The starting design was an antibody Fv against a Pseudomonadota protein sequence listed under the name signal recognition particle 4.5S RNA.

Target: MQYVDGFLAAVPTDKKQEYIEHASMAAEVFRDYGAIRLVENWGDDVPDGEVTSMPMAVQCKPGETVVMSWIIWPSKEARDAGIEAR

Starting design: VH: QVQLVQSGAEVRKPGASVTVSCKTSGYTFTDYNMVWVRQAPGQGLEWMGVIVRRDGTTYFAQKFKGRVTLTRDTSTSTVFMELSSLRSDDTAIYYCARLDNRNRGGKRASIFDFWGQGTLVTVSS VL: DIVMTQSPLSLPVTPGEAASISCRSSQSLLFPPFPQYLDWYLQKPGQSPQLLIYLVSNRYTGVPHRFSGSGSGTEFTLKISRVEAEDVGVYYCMQGFAYYTFGQGTKVEIK

All structures and binding effects here came from computation, not experiment. Residues are numbered sequentially along each chain.

The heavy chain's CDR loops gathered around target Ile83 to Arg86, with heavy-chain Arg54 forming a salt bridge to target Glu84. The light chain lay along the target helix bearing Tyr19, His22, Met25 and Ala26, and its CDR-L1 reached target strand residues Phe7 and Ala9.

The first variant changed heavy-chain leucine 99 to lysine, light-chain proline 33 to tyrosine and light-chain tyrosine 37 to serine. The complex was predicted to be far more stable. In CDR-H3, leucine had only grazed target Arg86, whereas lysine hydrogen-bonded to the backbone of target Glu84, Ala85 and Arg86, plausibly because its amine suits carbonyl oxygens. Light-chain Tyr33 kept proline's contacts, added packing on target Leu8 and Tyr19, and hydrogen-bonded to target Tyr19 and Ser69. Light-chain Ser37 gave up only a marginal contact. All three edits were carried forward, their separate contributions unknown.

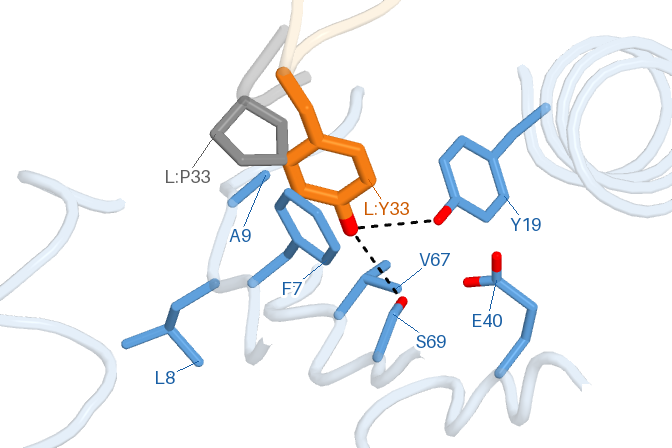
Light-chain proline 33 to tyrosine near target Phe7, Tyr19 and Ser69, with the old side chain gray, the new one orange and target residues blue. These views use one predicted model apiece and draw its polar contacts as dashes; the text counts only contacts that most of the models share.

Carrying heavy-chain threonine 57 to alanine and serine 110 to aspartate, the binder was predicted to attach about as firmly as the best design so far. Alanine dropped a faint contact with target Ala81, and aspartate lost serine's hydrogen bond to the target Arg86 backbone. New contacts from heavy-chain Arg108 may have compensated. Neither edit was kept.

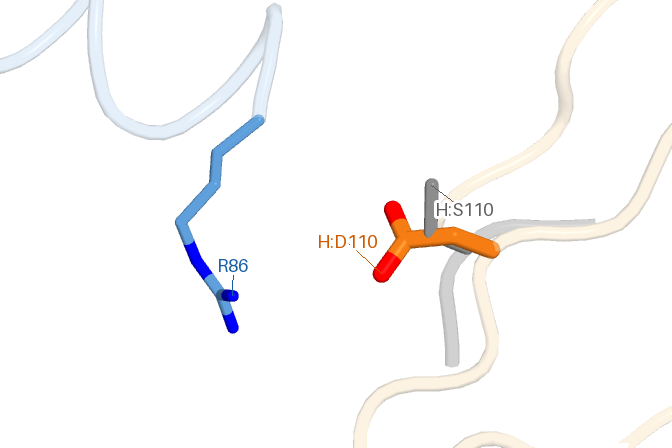
Heavy-chain serine 110 to aspartate beside target Arg86.

Introduced into the best design so far, heavy-chain lysine 99 to leucine and asparagine 101 to glycine produced a predicted loss in binding. Leucine cannot donate lysine's side-chain hydrogen bonds, and glycine lost asparagine's hold on target Glu84. The pair, which was dropped, probably left this stretch of target backbone short of polar partners.

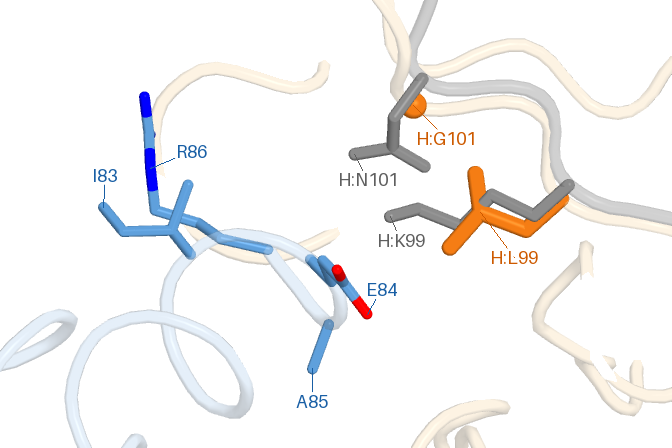
Heavy-chain lysine 99 to leucine and asparagine 101 to glycine beside target Ile83 to Arg86.

Changing heavy-chain arginine 54 to glutamine and aspartate 55 to asparagine, in CDR-H2, was a predicted improvement. Glutamine gave up a salt bridge to target Glu84 but packed against target Asp80, Ala81 and Glu84, while asparagine made no lasting contact. With heavy-chain Arg53 already pairing with that glutamate, a closer fit may have mattered more than another charge. Both edits were kept.

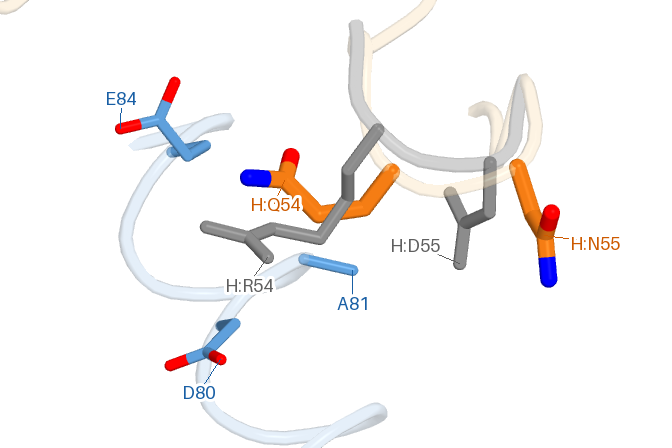
Heavy-chain arginine 54 to glutamine and aspartate 55 to asparagine near target Asp80, Ala81 and Glu84.

With heavy-chain valine 52 to isoleucine, heavy-chain arginine 53 to proline and light-chain tyrosine 33 to arginine, the modelled complex became far less stable. Isoleucine lost packing on target Glu84, and proline removed a salt bridge to it. Light-chain Arg33 kept tyrosine's hydrogen bonds and paired with target Glu40, but stopped packing on target Leu8, Ala9 and Tyr19. The new salt bridge apparently could not offset these losses.

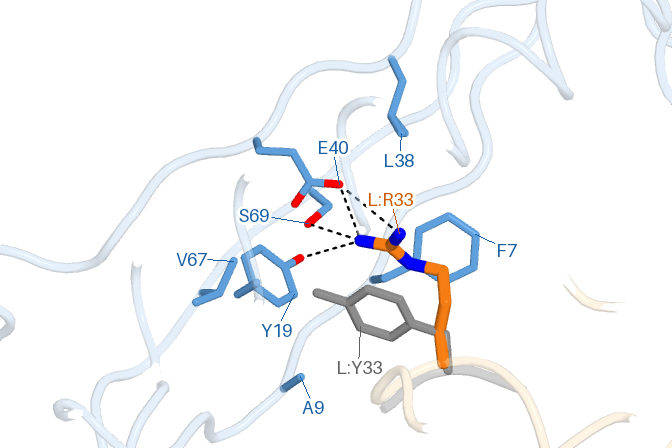
Light-chain tyrosine 33 to arginine among target Phe7, Tyr19, Glu40 and Ser69.

Given heavy-chain glutamine 54 to histidine, lysine 99 to glycine and asparagine 101 to glycine, the binder was expected to attach far less firmly. Histidine only brushed target Glu84, and neither glycine held the target. Losing the side chains that hydrogen-bonded to the backbone of target Glu84 to Arg86 probably contributed.

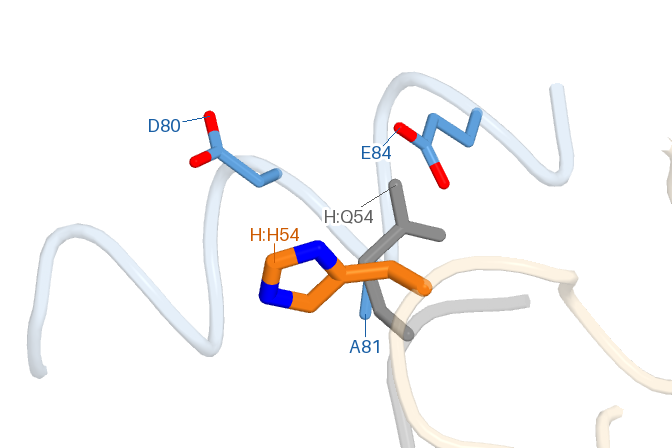
Heavy-chain glutamine 54 to histidine near target Asp80, Ala81 and Glu84.

Heavy-chain valine 52 to arginine and lysine 99 to aspartate produced a large loss in computed binding. Arginine traded valine's packing on target Ala81, Glu84 and Ala85 for a backbone hydrogen bond to Ala81. Aspartate lost lysine's bonds, as might be expected of a carboxylate facing carbonyl oxygens and a glutamate.

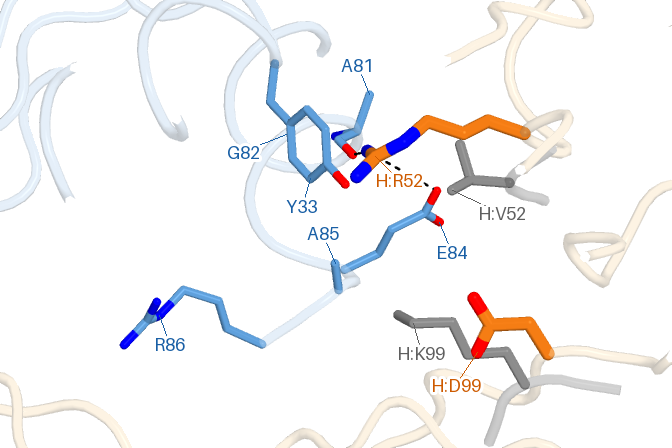
Heavy-chain valine 52 to arginine and lysine 99 to aspartate near target Ala81 and Glu84 to Arg86.

Combining light-chain phenylalanine 31 to arginine, tyrosine 33 to arginine and phenylalanine 97 to tryptophan was a major predicted setback. Light-chain Arg31 abandoned the ring's contacts with target Tyr19, His22 and Ala23, while light-chain Arg33 again reached target Glu40 but packed less. In CDR-L3, tryptophan shifted from target His22 and Met25 to Ala26 and Arg86. Flexible, charged side chains seemed poor substitutes for rings on this largely nonpolar surface.

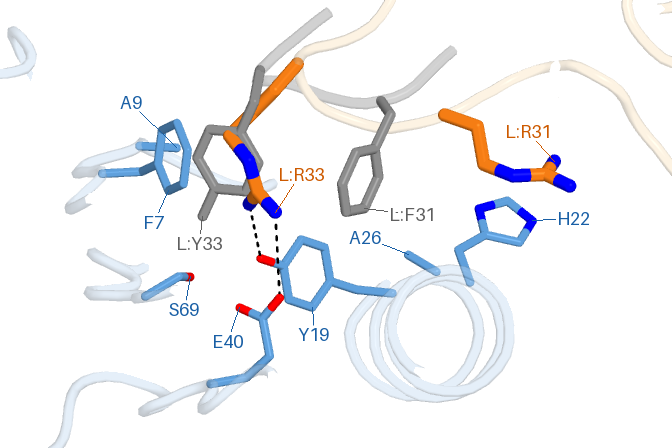
Light-chain phenylalanine 31 and tyrosine 33, each to arginine, near target Phe7, Tyr19, His22 and Glu40.

Once the binder acquired heavy-chain lysine 99 to aspartate and light-chain tyrosine 33 to phenylalanine, the complex was predicted to be much less stable. Aspartate again lost the backbone bonds. Phenylalanine preserved the packing but, lacking a hydroxyl, lost the hydrogen bonds to target Tyr19 and Ser69. The hydroxyl's worth could not be separated from the lysine's.

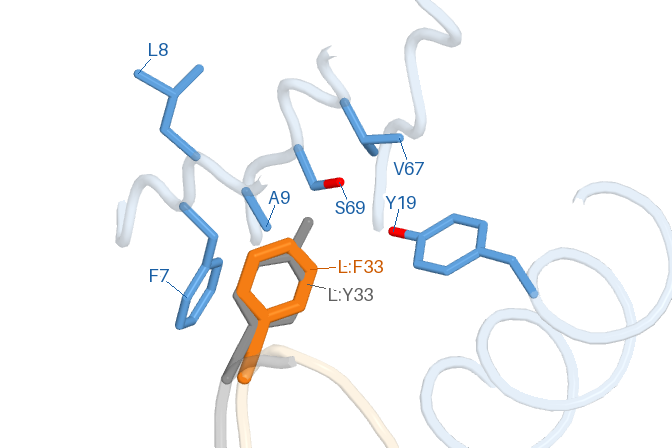
Light-chain tyrosine 33 to phenylalanine among target Phe7, Leu8, Ala9, Tyr19 and Ser69.

Carrying heavy-chain arginine 108 to leucine and light-chain tyrosine 100 to serine, the binder attached far less firmly in the model. Leucine could not replace arginine's salt bridge to target Glu84, and serine, probably too short, lost tyrosine's hydrogen bond to the target Ala85 backbone.

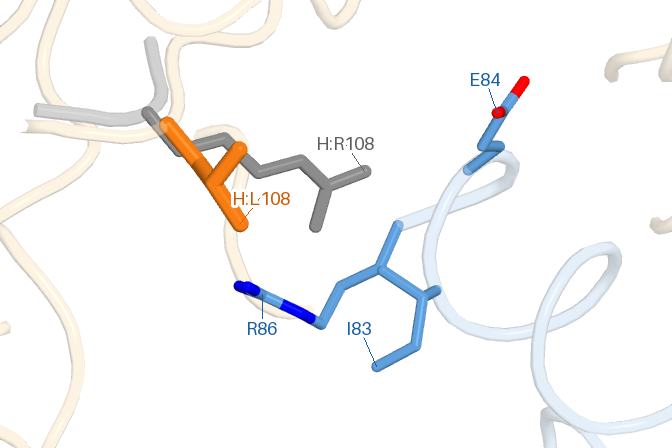
Heavy-chain arginine 108 to leucine near target Ile83, Glu84 and Arg86.

Light-chain serine 28 to threonine and phenylalanine 97 to leucine lowered predicted binding. Serine's backbone hydrogen bond to target His22 disappeared, and leucine kept contact with target Met25 but not His22. Both edits thus loosened contact with one histidine, suggesting that even conservative swaps can disturb the fit on this helix.

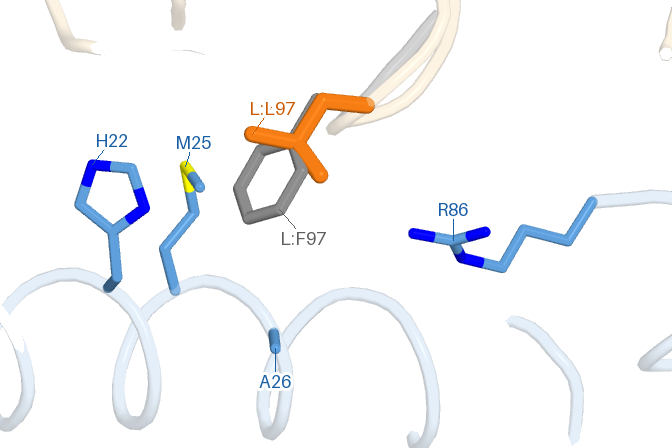
Light-chain phenylalanine 97 to leucine near target His22, Met25, Ala26 and Arg86.

Changing heavy-chain asparagine 33 to tryptophan, tyrosine 59 to serine and asparagine 101 to alanine was likely a setback. Tryptophan packed on target Glu84 and Ala85, but both asparagines' hydrogen bonds to Glu84 vanished. Serine bonded to target Asp32 while losing tyrosine's reach to target Ala81, Gly82 and Ala85. Added bulk apparently did not make up for these losses.

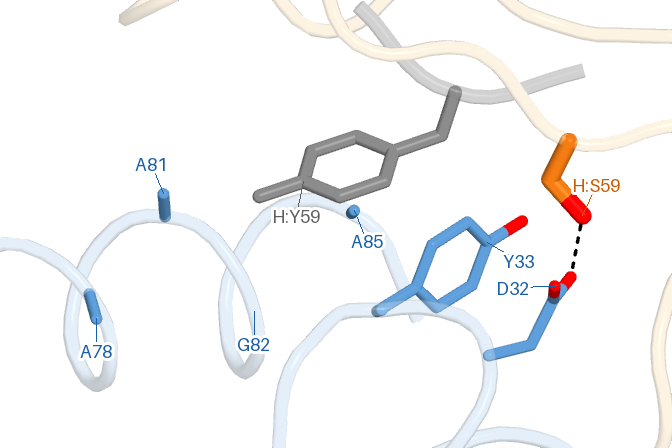
Heavy-chain tyrosine 59 to serine near target Asp32, Tyr33, Ala81 and Ala85.

With light-chain phenylalanine 31 and tyrosine 33 both changed to isoleucine, the computed complex was far less stable. The first isoleucine packed only on target His22 and the second only on target Phe7, and tyrosine's hydrogen bonds were gone. Hydrophobicity alone seemed insufficient without the rings' breadth.

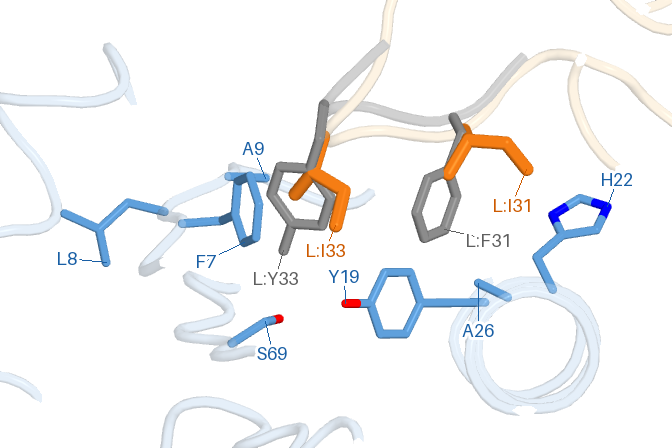
Light-chain phenylalanine 31 and tyrosine 33, each to isoleucine, near target Phe7, Tyr19 and His22.

Given heavy-chain arginine 108 to alanine and light-chain phenylalanine 31 to methionine, the binder was predicted to attach less firmly. Alanine removed the salt bridge to target Glu84, and methionine only skimmed the helix that phenylalanine had packed against. Either loss could explain the decline.

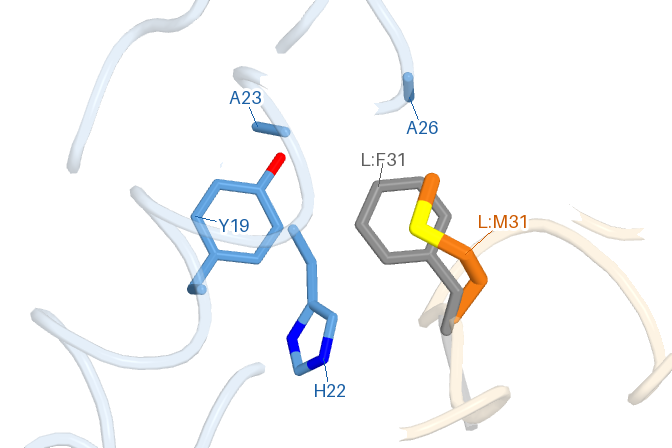
Light-chain phenylalanine 31 to methionine near target Tyr19, His22, Ala23 and Ala26.

Introduced into the best design so far, heavy-chain arginine 53 to lysine and light-chain alanine 98 to isoleucine produced a predicted gain in binding. Lysine kept the salt bridge to target Glu84 and also packed against it. Alanine had touched only target Met25, whereas isoleucine also reached target Ala26 and Val29, presumably filling spare nonpolar space. Some heavy-chain contacts elsewhere were lost, but both edits were carried forward.

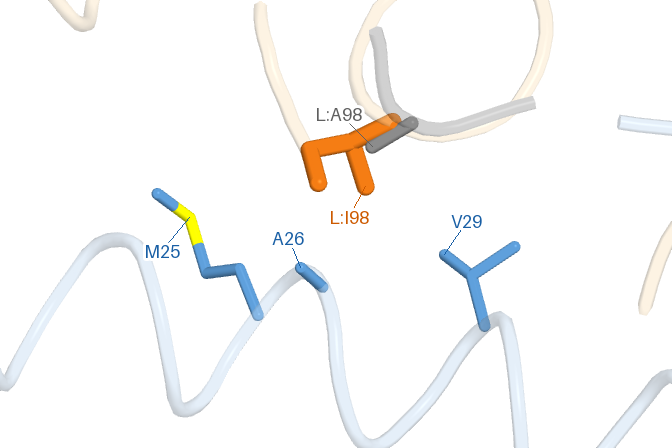
Light-chain alanine 98 to isoleucine beside target Met25, Ala26 and Val29.

Heavy-chain tyrosine 59 to phenylalanine with light-chain phenylalanine 34 to leucine was a predicted setback. Heavy-chain Phe59 kept its packing but lost the hydrogen bond to the target Gly82 backbone. Leucine lost target Phe30 and scarcely met target Arg86. The missing hydroxyl, the missing ring or both may have mattered.

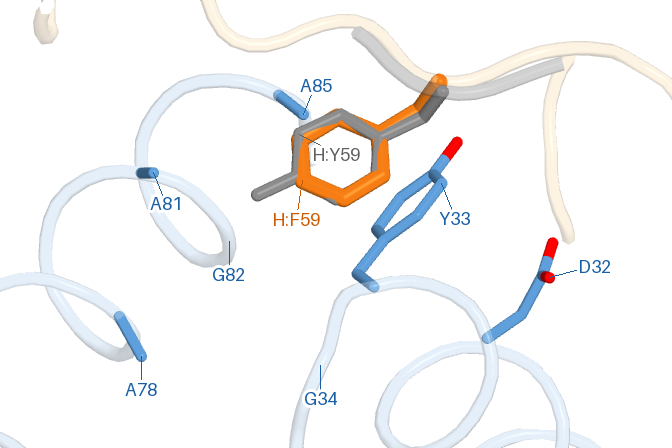
Heavy-chain tyrosine 59 to phenylalanine near target Tyr33, Ala81, Gly82 and Ala85.

With heavy-chain tyrosine 59 to glutamine and light-chain tyrosine 99 to histidine, the complex was expected to be far less stable. Glutamine bonded to the target Asp32 backbone but let go of target Ala81 and Gly82. Histidine still packed on target Val29 and Tyr33 but lost the hydrogen bond to Asp32. These modest changes did not fully explain so large a drop.

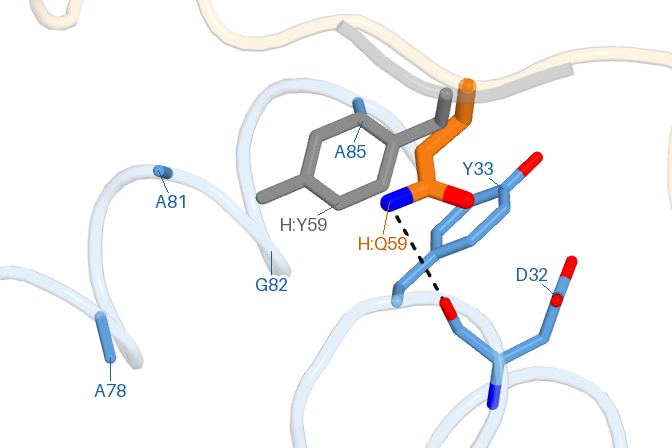
Heavy-chain tyrosine 59 to glutamine near target Asp32, Tyr33, Ala81 and Gly82.

The best design overall carried heavy-chain Lys53, Gln54, Asn55 and Lys99 with light-chain Tyr33, Ser37 and Ile98. It was predicted to bind far better than the start, with a confidently modelled interface.

Final design: VH: QVQLVQSGAEVRKPGASVTVSCKTSGYTFTDYNMVWVRQAPGQGLEWMGVIVKQNGTTYFAQKFKGRVTLTRDTSTSTVFMELSSLRSDDTAIYYCARKDNRNRGGKRASIFDFWGQGTLVTVSS VL: DIVMTQSPLSLPVTPGEAASISCRSSQSLLFPYFPQSLDWYLQKPGQSPQLLIYLVSNRYTGVPHRFSGSGSGTEFTLKISRVEAEDVGVYYCMQGFIYYTFGQGTKVEIK

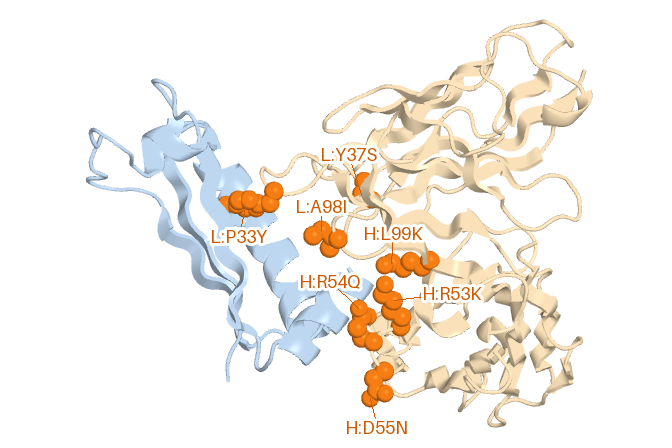
The final complex, with the target pale blue, the binder pale orange and side chains differing from the start as orange spheres.

Since edits came in groups, the preferences at single positions are inferences. Around target Glu84 to Arg86, the predictions favor hydrogen-bond donors and positive charge: heavy-chain Lys99, Asn101 and Arg108 for the backbone, and heavy-chain Asn33 and Lys53 for the glutamate, with heavy-chain Val52 and Gln54 packing alongside. Along the target's strand and its Tyr19 to Phe30 helical face, they favor rings at light-chain 31, 33, 34 and 97 and a branched hydrophobic side chain at light-chain 98. They also favor tyrosines that offer both packing and hydrogen bonds, at light-chain 33 and 99 and heavy-chain 59.

The predictions argue against aspartate, leucine or glycine at heavy-chain 99, against stripping polar partners from target Glu84, and against exchanging the CDR-L1 rings for charged or aliphatic side chains, even when a new salt bridge results.